# Designing a minibinder for a Sphingomonas DUF1905 protein

The target is a DUF1905 domain-containing protein from an unclassified Sphingomonas.

Target sequence: MTDSDDPTHEFETALWRWTPEPPAKGSWHFVTIDGEAADAIRALGFERRMLGGARGFGAVRLRASVNGVPFETSAFPQKESGGYLLPVKAAVRKAAGVGEGDLVTIGLWA

Starting binder sequence: SNFYFSNIKALEKAADNPDSIESRYIIGAAAALLVFGDADDLLEQIAKSKSKKLKKLIIEALEERVGKNSKEYKEIRKKILQ

Computed backbone of the complex, before any changes:
């Protein structure tokens, strides 16, 4: 086992905000993951389901970073694209000094 | 759409089909947001739901996500079952 702080995937993307239709309240912030990074997350999720024997719920817990600020999160499938959405909660956004519309550097350990 | 997991009625409907891949992904996304998102309104709506099936599936998905011994699991489960 190696102890590495380097992400396995690193890329720039937009942090975006989604607000549900009324009467639901609140809003969520996501980055979208596609390409090779999404393939890696999908493979990790599949491996865990195979090893655990459970039916699974599709979301994949993983270590991430936003502009170098580490956090844990769960990426969940975005059906139409075959990619993943990665939630970035308020405490993490505050720590990284980022908000909706910003281009951010995402690191993933997948 | 991709965001049915934000709507309590959609979640309750998904829980009526607990073995469906689509339903499990909807529940899984909701559980991910409860732990790693800004989902206080969603948590409140789940806690108020009369659907025992929904509560059971959300708790199962939380356990898969963070383990039954985690602080997050214990705190969220307590609120759901109040």
């Amino acid at each position: 086992m190696t102890d590495s702080d380097d992400p396995t995937h690193e890329f720039e993307t937009a942090l975006w905000r989604w607000t549900p239709e009324p009467p639901a309240k609140g809003s969520w912030h996501f980055v979208t993951i596609d390409g090779e990074a999404a393939d890696a997350i999908r493979a990790l999720g599949f491996e865990r389901r195979m090893l655990g024997g459970a039916r699974g719920f599709g979301a994949v817990r993983l270590r991430a970073s936003v502009n170098g600020v580490p956090f844990e999160t769960s990426a969940f499938p975005q059906k139409e694209s075959g990619g993943y959405l990665l939630p970035v909660k308020a405490a993490v956004r505050k720590a990284a000094g980022v908000g909706e519309g910003d281009l951010v550097t995402i690191g993933l350990w997948a | 759409s991709n965001f049915y997991f934000s709507n309590i009625k959609a979640l309750e409907k998904a829980a009526d089909n607990p073995d469906s891949i689509e339903s499990r992904y909807i529940i899984g996304a909701a559980a991910a947001l409860l732990v790693f998102g800004d989902a206080d309104d969603l948590l409140e709506q789940i806690a108020k739901s009369k659907s025992k099936k929904l509560k059971k599936l959300i708790i199962e998905a939380l356990e898969e996500r963070v383990g039954k011994n985690s602080k997050e699991y214990k705190e969220i489960r307590k609120k759901i079952l109040q």

Every structure and every effect on binding described here is predicted by computation, not measured.

## The target's Phe57 loop and nearby strands

The binder's Arg24 hydrogen-bonds to the backbone of target Gly56, near the like-charged Arg55, and both it and binder Glu60 lie against target Phe57. What happens with the mutations R24A and E60R?

The variant ranks far worse than the start and has no reliable bound structure. Alanine cannot make that side-chain hydrogen bond, and Arg60 may be repelled by target Arg55, though either mutation could be responsible.

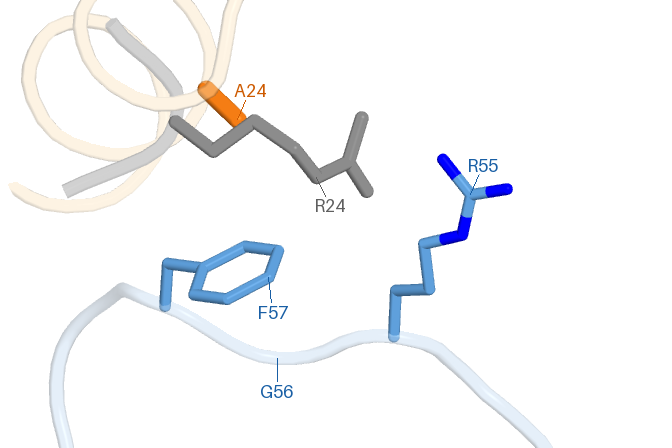
R24A beside target Arg55, Gly56 and Phe57, with the old side chain gray, the new one orange and target residues blue. Dashes in these pictures mark polar contacts in a single prediction; only those that persist from model to model count as bonds in the text.

Binder Phe36 rests on target Arg61, Glu72, Thr73 and Ser74, while binder Arg65 hydrogen-bonds to target Ala59, Arg61 and Ser74. How do F36D and R65F fare?

They bring a large predicted gain, and this variant becomes the running best. Asp36 forms a salt bridge with target Arg61 and hydrogen-bonds to Ser74, while Phe65 meets target Phe57 and Ala59. Adding an acid and removing a positive charge near Arg61 could both help.

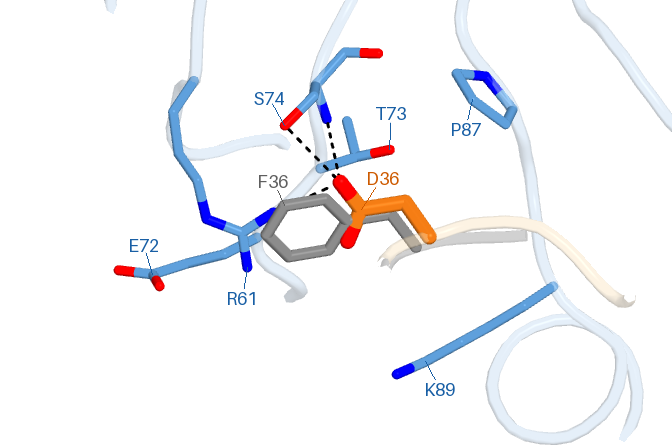
F36D with target Arg61, Thr73, Ser74 and Pro87.

## Around the target's Trp28

Binder Leu42 touches target Trp28, binder Gln45 grazes target Ala24, and binder Ile59 has no lasting contact. Do L42F, Q45R and I59L change anything?

The ranking is about level, so the running best stays. Phe42 still meets Trp28, Arg45 settles against Ala24, and Leu59 remains uninvolved. These positions appear to have some latitude.

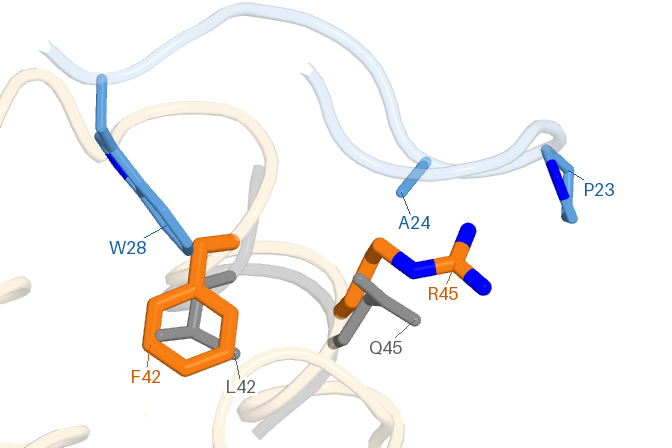
L42F and Q45R near target Pro23, Ala24 and Trp28.

Binder Asp19 pairs with target Arg55, and binder Ile27 touches target Phe57. Binder Asp38 forms a salt bridge with target Arg93 and hydrogen-bonds to the Ala90 backbone. What follows from D19N, I27M and D38A?

The predicted loss is large, with no dependable docking. Two acids that faced target arginines disappear together, a plausible cause, though the methionine may also contribute.

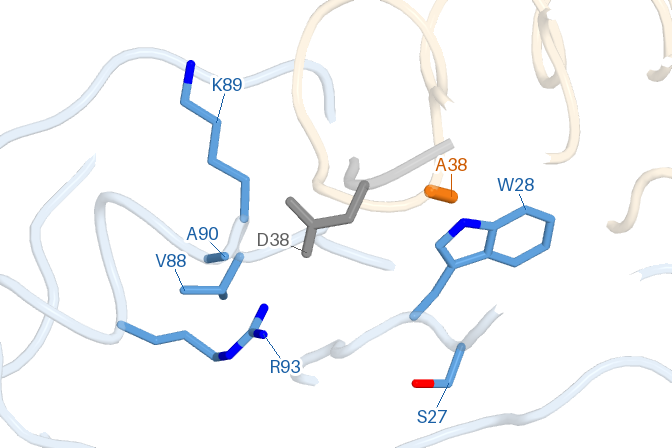
D38A overlaid on the earlier design's pose, with target Trp28, Lys89, Ala90 and Arg93.

In the binder's second helix, Ala29 touches target Phe76, Leu33 sits among target Trp28, Phe30, Phe76 and Pro87, and Asp36 pairs with target Arg61. What about A29M, L33A and D36V?

This variant ranks far worse. Met29 reaches Phe30, but Ala33 keeps only Trp28 and Val36 only Pro87. The methionine probably cannot make up for an emptier hydrophobic patch and the missing polar bonds.

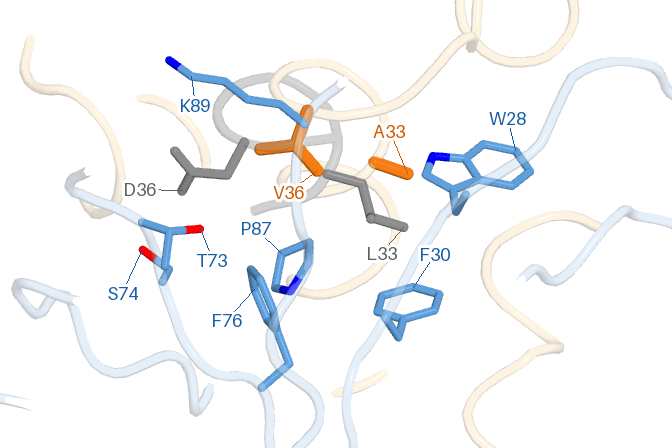
D36V and L33A with target Trp28, Phe30, Ser74, Phe76 and Pro87.

## The target's Phe57 and Phe76

Binder Arg24 and Ala61 both border target Phe57, with Arg24 also bonding to the Gly56 backbone. Where do R24N and A61Q lead?

They lead to a large predicted loss. Asn24 hydrogen-bonds to target Arg55 and Gln61 brushes it, but both leave Phe57, as does binder Ile27. A shorter residue at 24 or a bulkier one at 61 may disturb the fit around that ring.

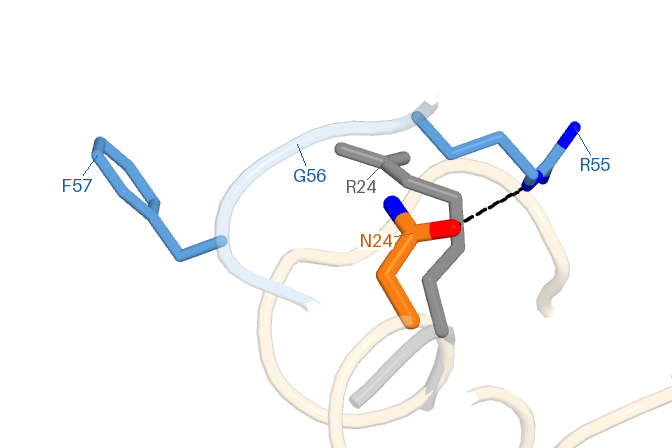
R24N with target Arg55, Gly56 and Phe57.

Binder Phe5 lies on target Trp28 and Phe76, and binder Glu60 on target Phe57. How does the design respond to the smaller side chains of F5V and E60A?

It ranks about the same, and the running best is kept. Val5 retains Trp28 and Ala60 retains Phe57. Binder Phe3 spreads onto target Trp28, Phe30 and Phe76, perhaps compensating for the missing ring.

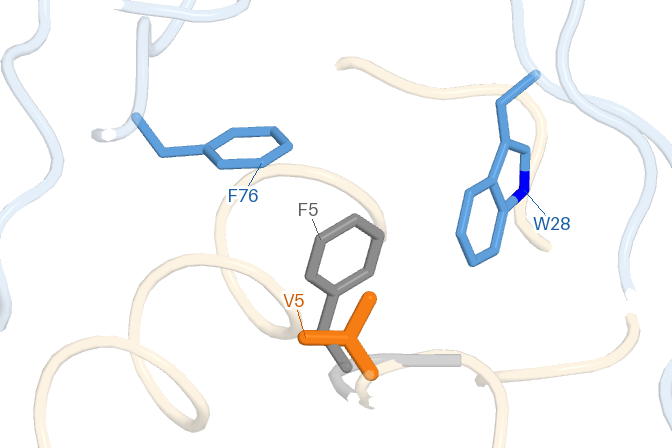
F5V with target Trp28 and Phe76.

Binder Tyr25 covers target Phe57, Gly58 and Pro77, binder Gly37 just reaches target Pro87 and Lys89, and binder Glu64 hydrogen-bonds to the Phe57 backbone. What do Y25L, G37Q and E64R do?

The variant ranks far worse, and its placement on the target is uncertain. Losing the tyrosine's broad face, replacing a flexible loop glycine and reversing a charge near target Arg55 are all possible causes.

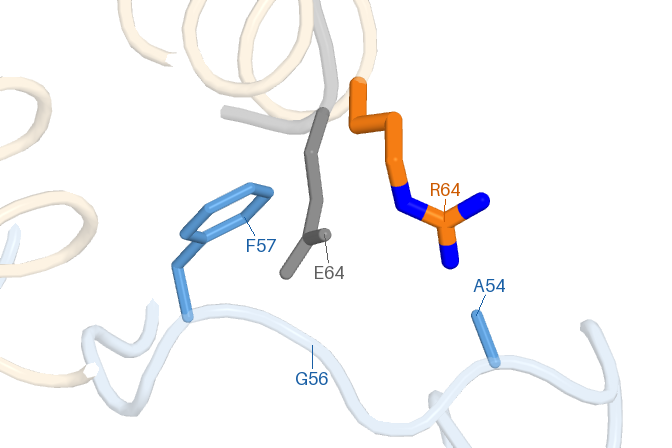
E64R overlaid on the earlier design's pose, with target Ala54, Gly56 and Phe57.

Binder Ile27 touches target Phe57, binder Ala32 skims target Ala59, Ser74 and Phe76, and binder Asp36 bonds to target Arg61 and Ser74. How do I27T, A32I and D36W compare?

A large predicted loss results. Thr27 keeps Phe57, Ile32 presses on Ser74 and Phe76, and Trp36 lies across target Thr73, Ser74, Pro87 and Lys89. The added bulk seems a poor exchange for Asp36's polar bonds, and binder Phe5 also loses its aromatic partners.

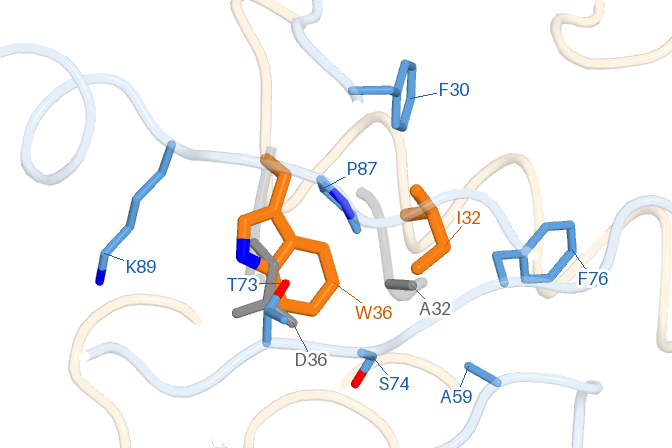
D36W and A32I with target Thr73, Ser74, Phe76, Pro87 and Lys89.

## The binder's N-terminal loop and second helix

Binder Phe3 nestles against target Trp16, Trp18 and Leu85, while binder Asp36 pairs with target Arg61. What comes of enlarging both through F3W and D36E?

The variant ranks worse. Glu36 preserves the salt bridge, trading hydrogen bonds with target Ser74 for one with Thr73. Trp3 leaves its patch and only grazes target Phe76, making it the likelier cause.

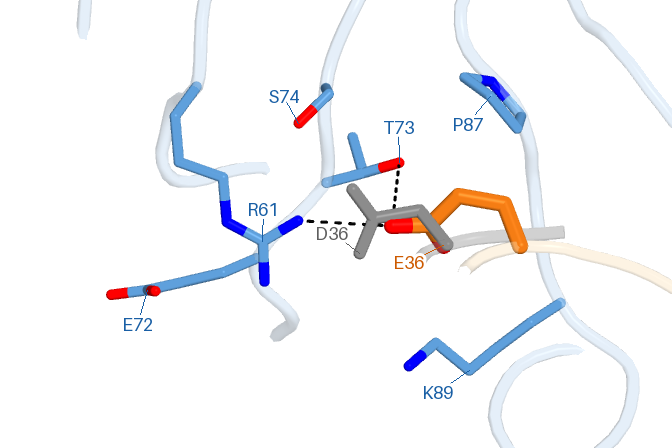
D36E with target Arg61, Thr73, Ser74 and Pro87.

What if F3W, at that same tryptophan-rich patch, comes with L57V, where the binder's leucine touches target Phe57?

Again there is a predicted loss. Val57 keeps its contact, but Trp3 only skims target Lys79. Both Trp3 variants abandon the patch, suggesting that the larger ring fits poorly there.

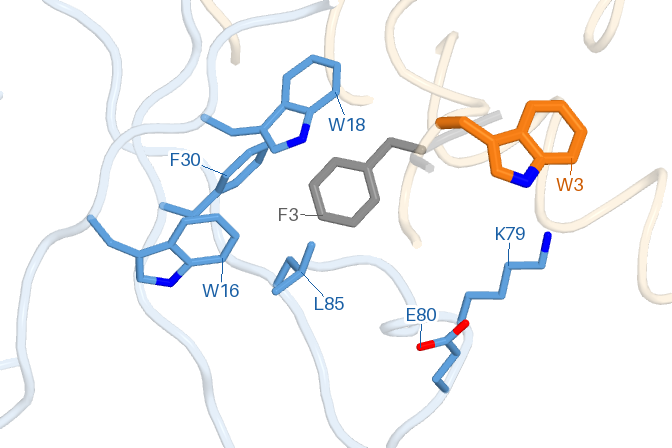
F3W with target Trp16, Trp18, Lys79 and Leu85.

Binder Asp19 pairs with target Arg55, binder Ala32 sits lightly by target Ser74, and binder Phe65 touches target Phe57 and Ala59. What is the effect of D19F, A32R and F65S?

Together they rank worse. Arg32 hydrogen-bonds to target Thr73 and Ser74, and Ser65 to Ser74, but Phe19 hardly reaches Arg55 and binder Asp36 loses its salt bridge. Arg32 may crowd that site or bring unwelcome positive charge near target Arg61.

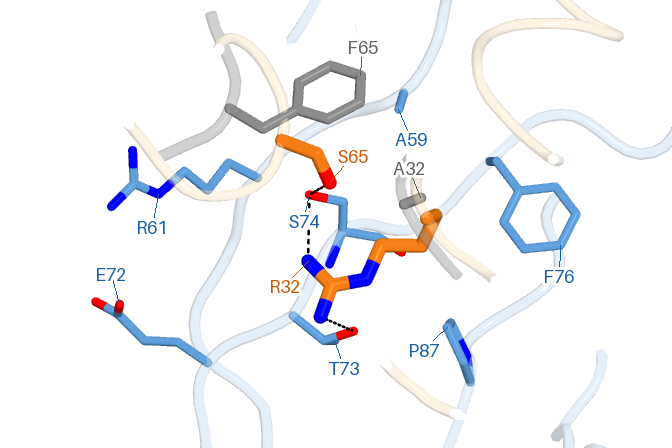
A32R and F65S with target Ala59, Arg61, Thr73, Ser74 and Phe76.

Binder Tyr25 spans target Phe57, Gly58 and Pro77, and binder Asp36 bonds to target Arg61 and Ser74. How does a variant with Y25A and D36L rank?

It ranks far worse. Ala25 scarcely reaches Phe57 and Pro77, while Leu36 touches target Thr73 and Pro87 without polar bonds. Lost ring packing and lost hydrogen bonding could each explain the drop.

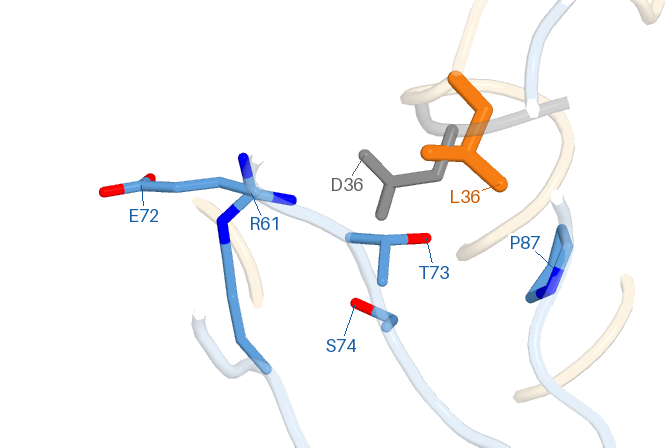
D36L with target Arg61, Thr73, Ser74 and Pro87.

## The target's charged and polar edges

Binder Asp38 engages target Arg93 and the Ala90 backbone, and binder Ala61 sits against target Phe57. What happens with D38N and A61T?

The predicted loss is large, and no convincing complex emerges. Asparagine has roughly aspartate's shape without its charge, so the Arg93 salt bridge may matter. Alternatively, branched Thr61 may crowd Phe57.

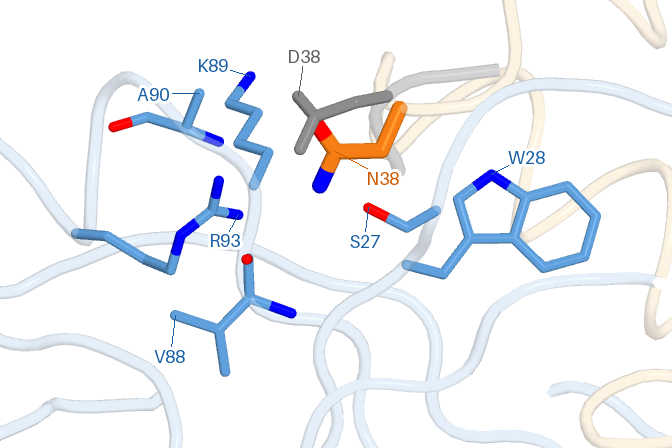
D38N overlaid on the earlier design's pose, with target Trp28, Lys89, Ala90 and Arg93.

Binder Asp36 pairs with target Arg61, and binder Asp41 hydrogen-bonds to the backbone of target Lys25. What do D36R and D41Y bring?

The variant ranks far worse and lacks a well-defined binding position. Two acids are removed from a positively charged surface, and Arg36 could be repelled by target Arg61 or Lys89.

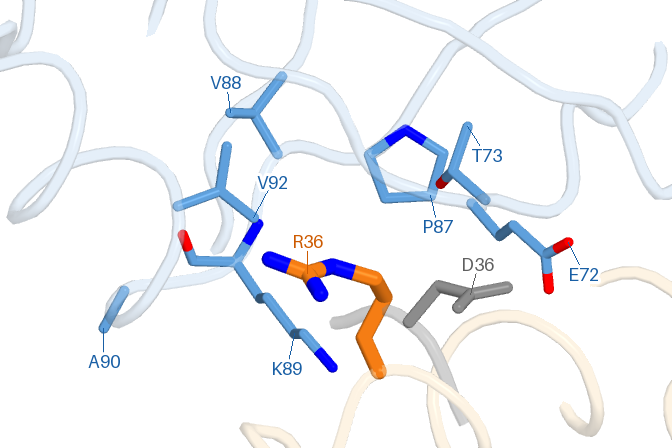
D36R overlaid on the earlier design's pose, with target Glu72, Thr73, Pro87 and Lys89.

Binder Arg24 lies along target Arg55, Gly56 and Phe57, while binder Asp36 bonds to target Arg61 and Ser74. Do R24K and D36S shift the ranking?

It is essentially unchanged, and the running best stands. Lys24 still lies on Gly56 and Phe57, and Ser36 hydrogen-bonds to target Thr73 and the Ser74 backbone. Neither Arg24's hydrogen bond nor Asp36's salt bridge therefore seems essential. Length at 24 and a small polar group at 36 may suffice.

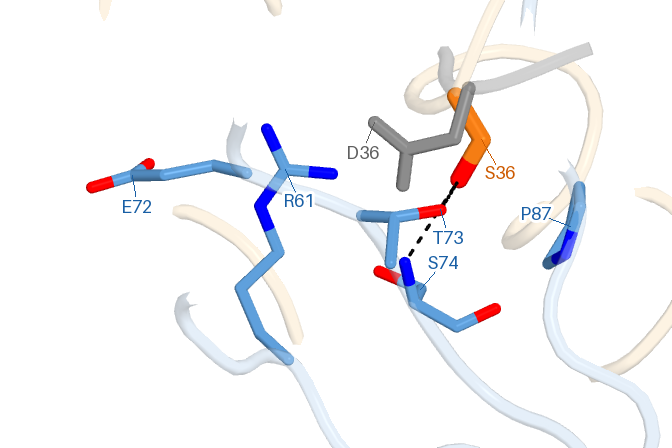
D36S with target Arg61, Thr73, Ser74 and Pro87.

Binder Ser6 touches target Trp18 and Trp28, binder Leu42 also meets Trp28, and binder Asp36 bonds to target Arg61 and Ser74. What about S6L, D36N and L42F?

The outcome is a predicted loss. Leu6 keeps both tryptophans and Phe42 just brushes Trp28, while Asn36 leaves Arg61 and Ser74 for target Trp28, Pro87 and Lys89. Since Phe42 was tolerated earlier, the other two mutations are likelier causes.

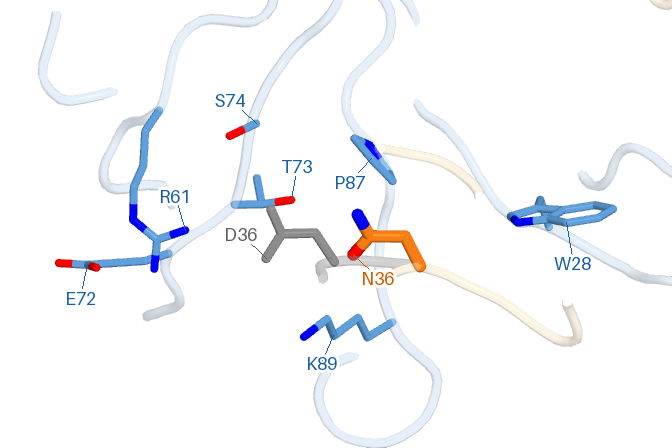
D36N with target Trp28, Arg61, Ser74, Pro87 and Lys89.

Binder Ala39 touches target Trp28, binder Gln45 grazes target Ala24, and binder Phe65 lies on target Phe57 and Ala59. How do A39S, Q45R and F65D fare?

This variant ranks better and becomes the running best. Ser39 keeps Trp28 and adds a hydrogen bond to the backbone of target Lys25, Arg45 rests on Ala24, and Asp65 hydrogen-bonds to target Ser74. The new bonds may help, as may an acid near target Arg61, but no mutation can be credited alone.

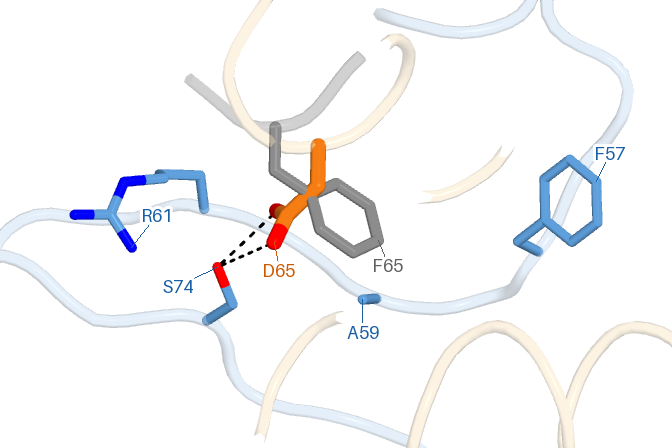
F65D with target Phe57, Ala59, Arg61 and Ser74.

In this running best, binder Leu33 sits among target Trp28, Phe30, Phe76 and Pro87, and binder Glu60 forms a salt bridge with target Arg55. What follows from L33E and E60R?

There is a large predicted loss, with no trustworthy bound arrangement. Burying a charge among hydrophobic rings is probably costly, and Arg60 would turn attraction to Arg55 into repulsion.

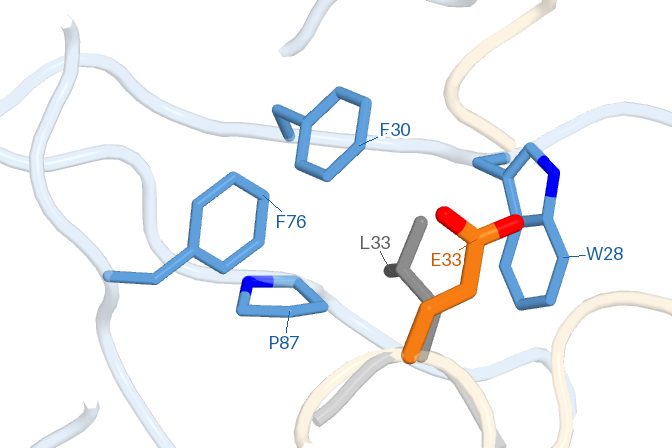
L33E overlaid on the earlier design's pose, with target Trp28, Phe30, Phe76 and Pro87.

## What the target wants from a binder

The best design overall carries F36D, A39S, Q45R and Asp65, reached through R65F and then F65D. It ranks far better than the start and has a confidently predicted interface.

Its sequence: SNFYFSNIKALEKAADNPDSIESRYIIGAAAALLVDGDSDDLLERIAKSKSKKLKKLIIEALEEDVGKNSKEYKEIRKKILQ

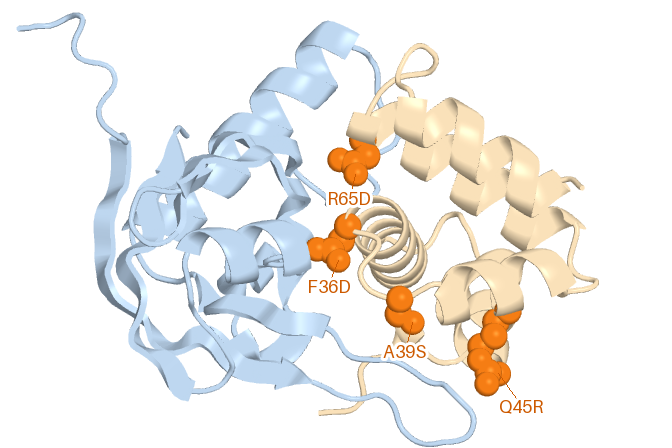
The whole final complex, with the target pale blue, the binder pale orange and side chains that differ from the start as orange spheres.

Because the mutations came in groups, lessons about single positions are inferences. The predictions favor hydrophobic side chains fitted to the target's aromatic surfaces: binder Phe3 at Trp16 and Trp18, Leu33 among Trp28, Phe30 and Phe76, and Tyr25 at Phe57 and Pro77. Target Phe57 also appears to suit a long arginine or lysine at binder position 24 and a small alanine at 61.

Around these, the predictions favor acids and hydrogen-bonding groups: binder Asp38 facing target Arg93, Ser39 and Asp41 at the Lys25 backbone, Glu64 along the Phe57 loop, and Asp65 at Ser74. Position 36 does best with aspartate or serine, although in the final model Asp36 simply rests against target Pro87 and Lys89. Binder positions 5, 42 and 59 tolerate some change, as does 60 with alanine.

The predictions disfavor variants with arginine at binder positions 32, 36, 60 or 64, hydrophobic residues at 36, tryptophan at 3, a shrunken or charged residue at 33, or no acid at 38.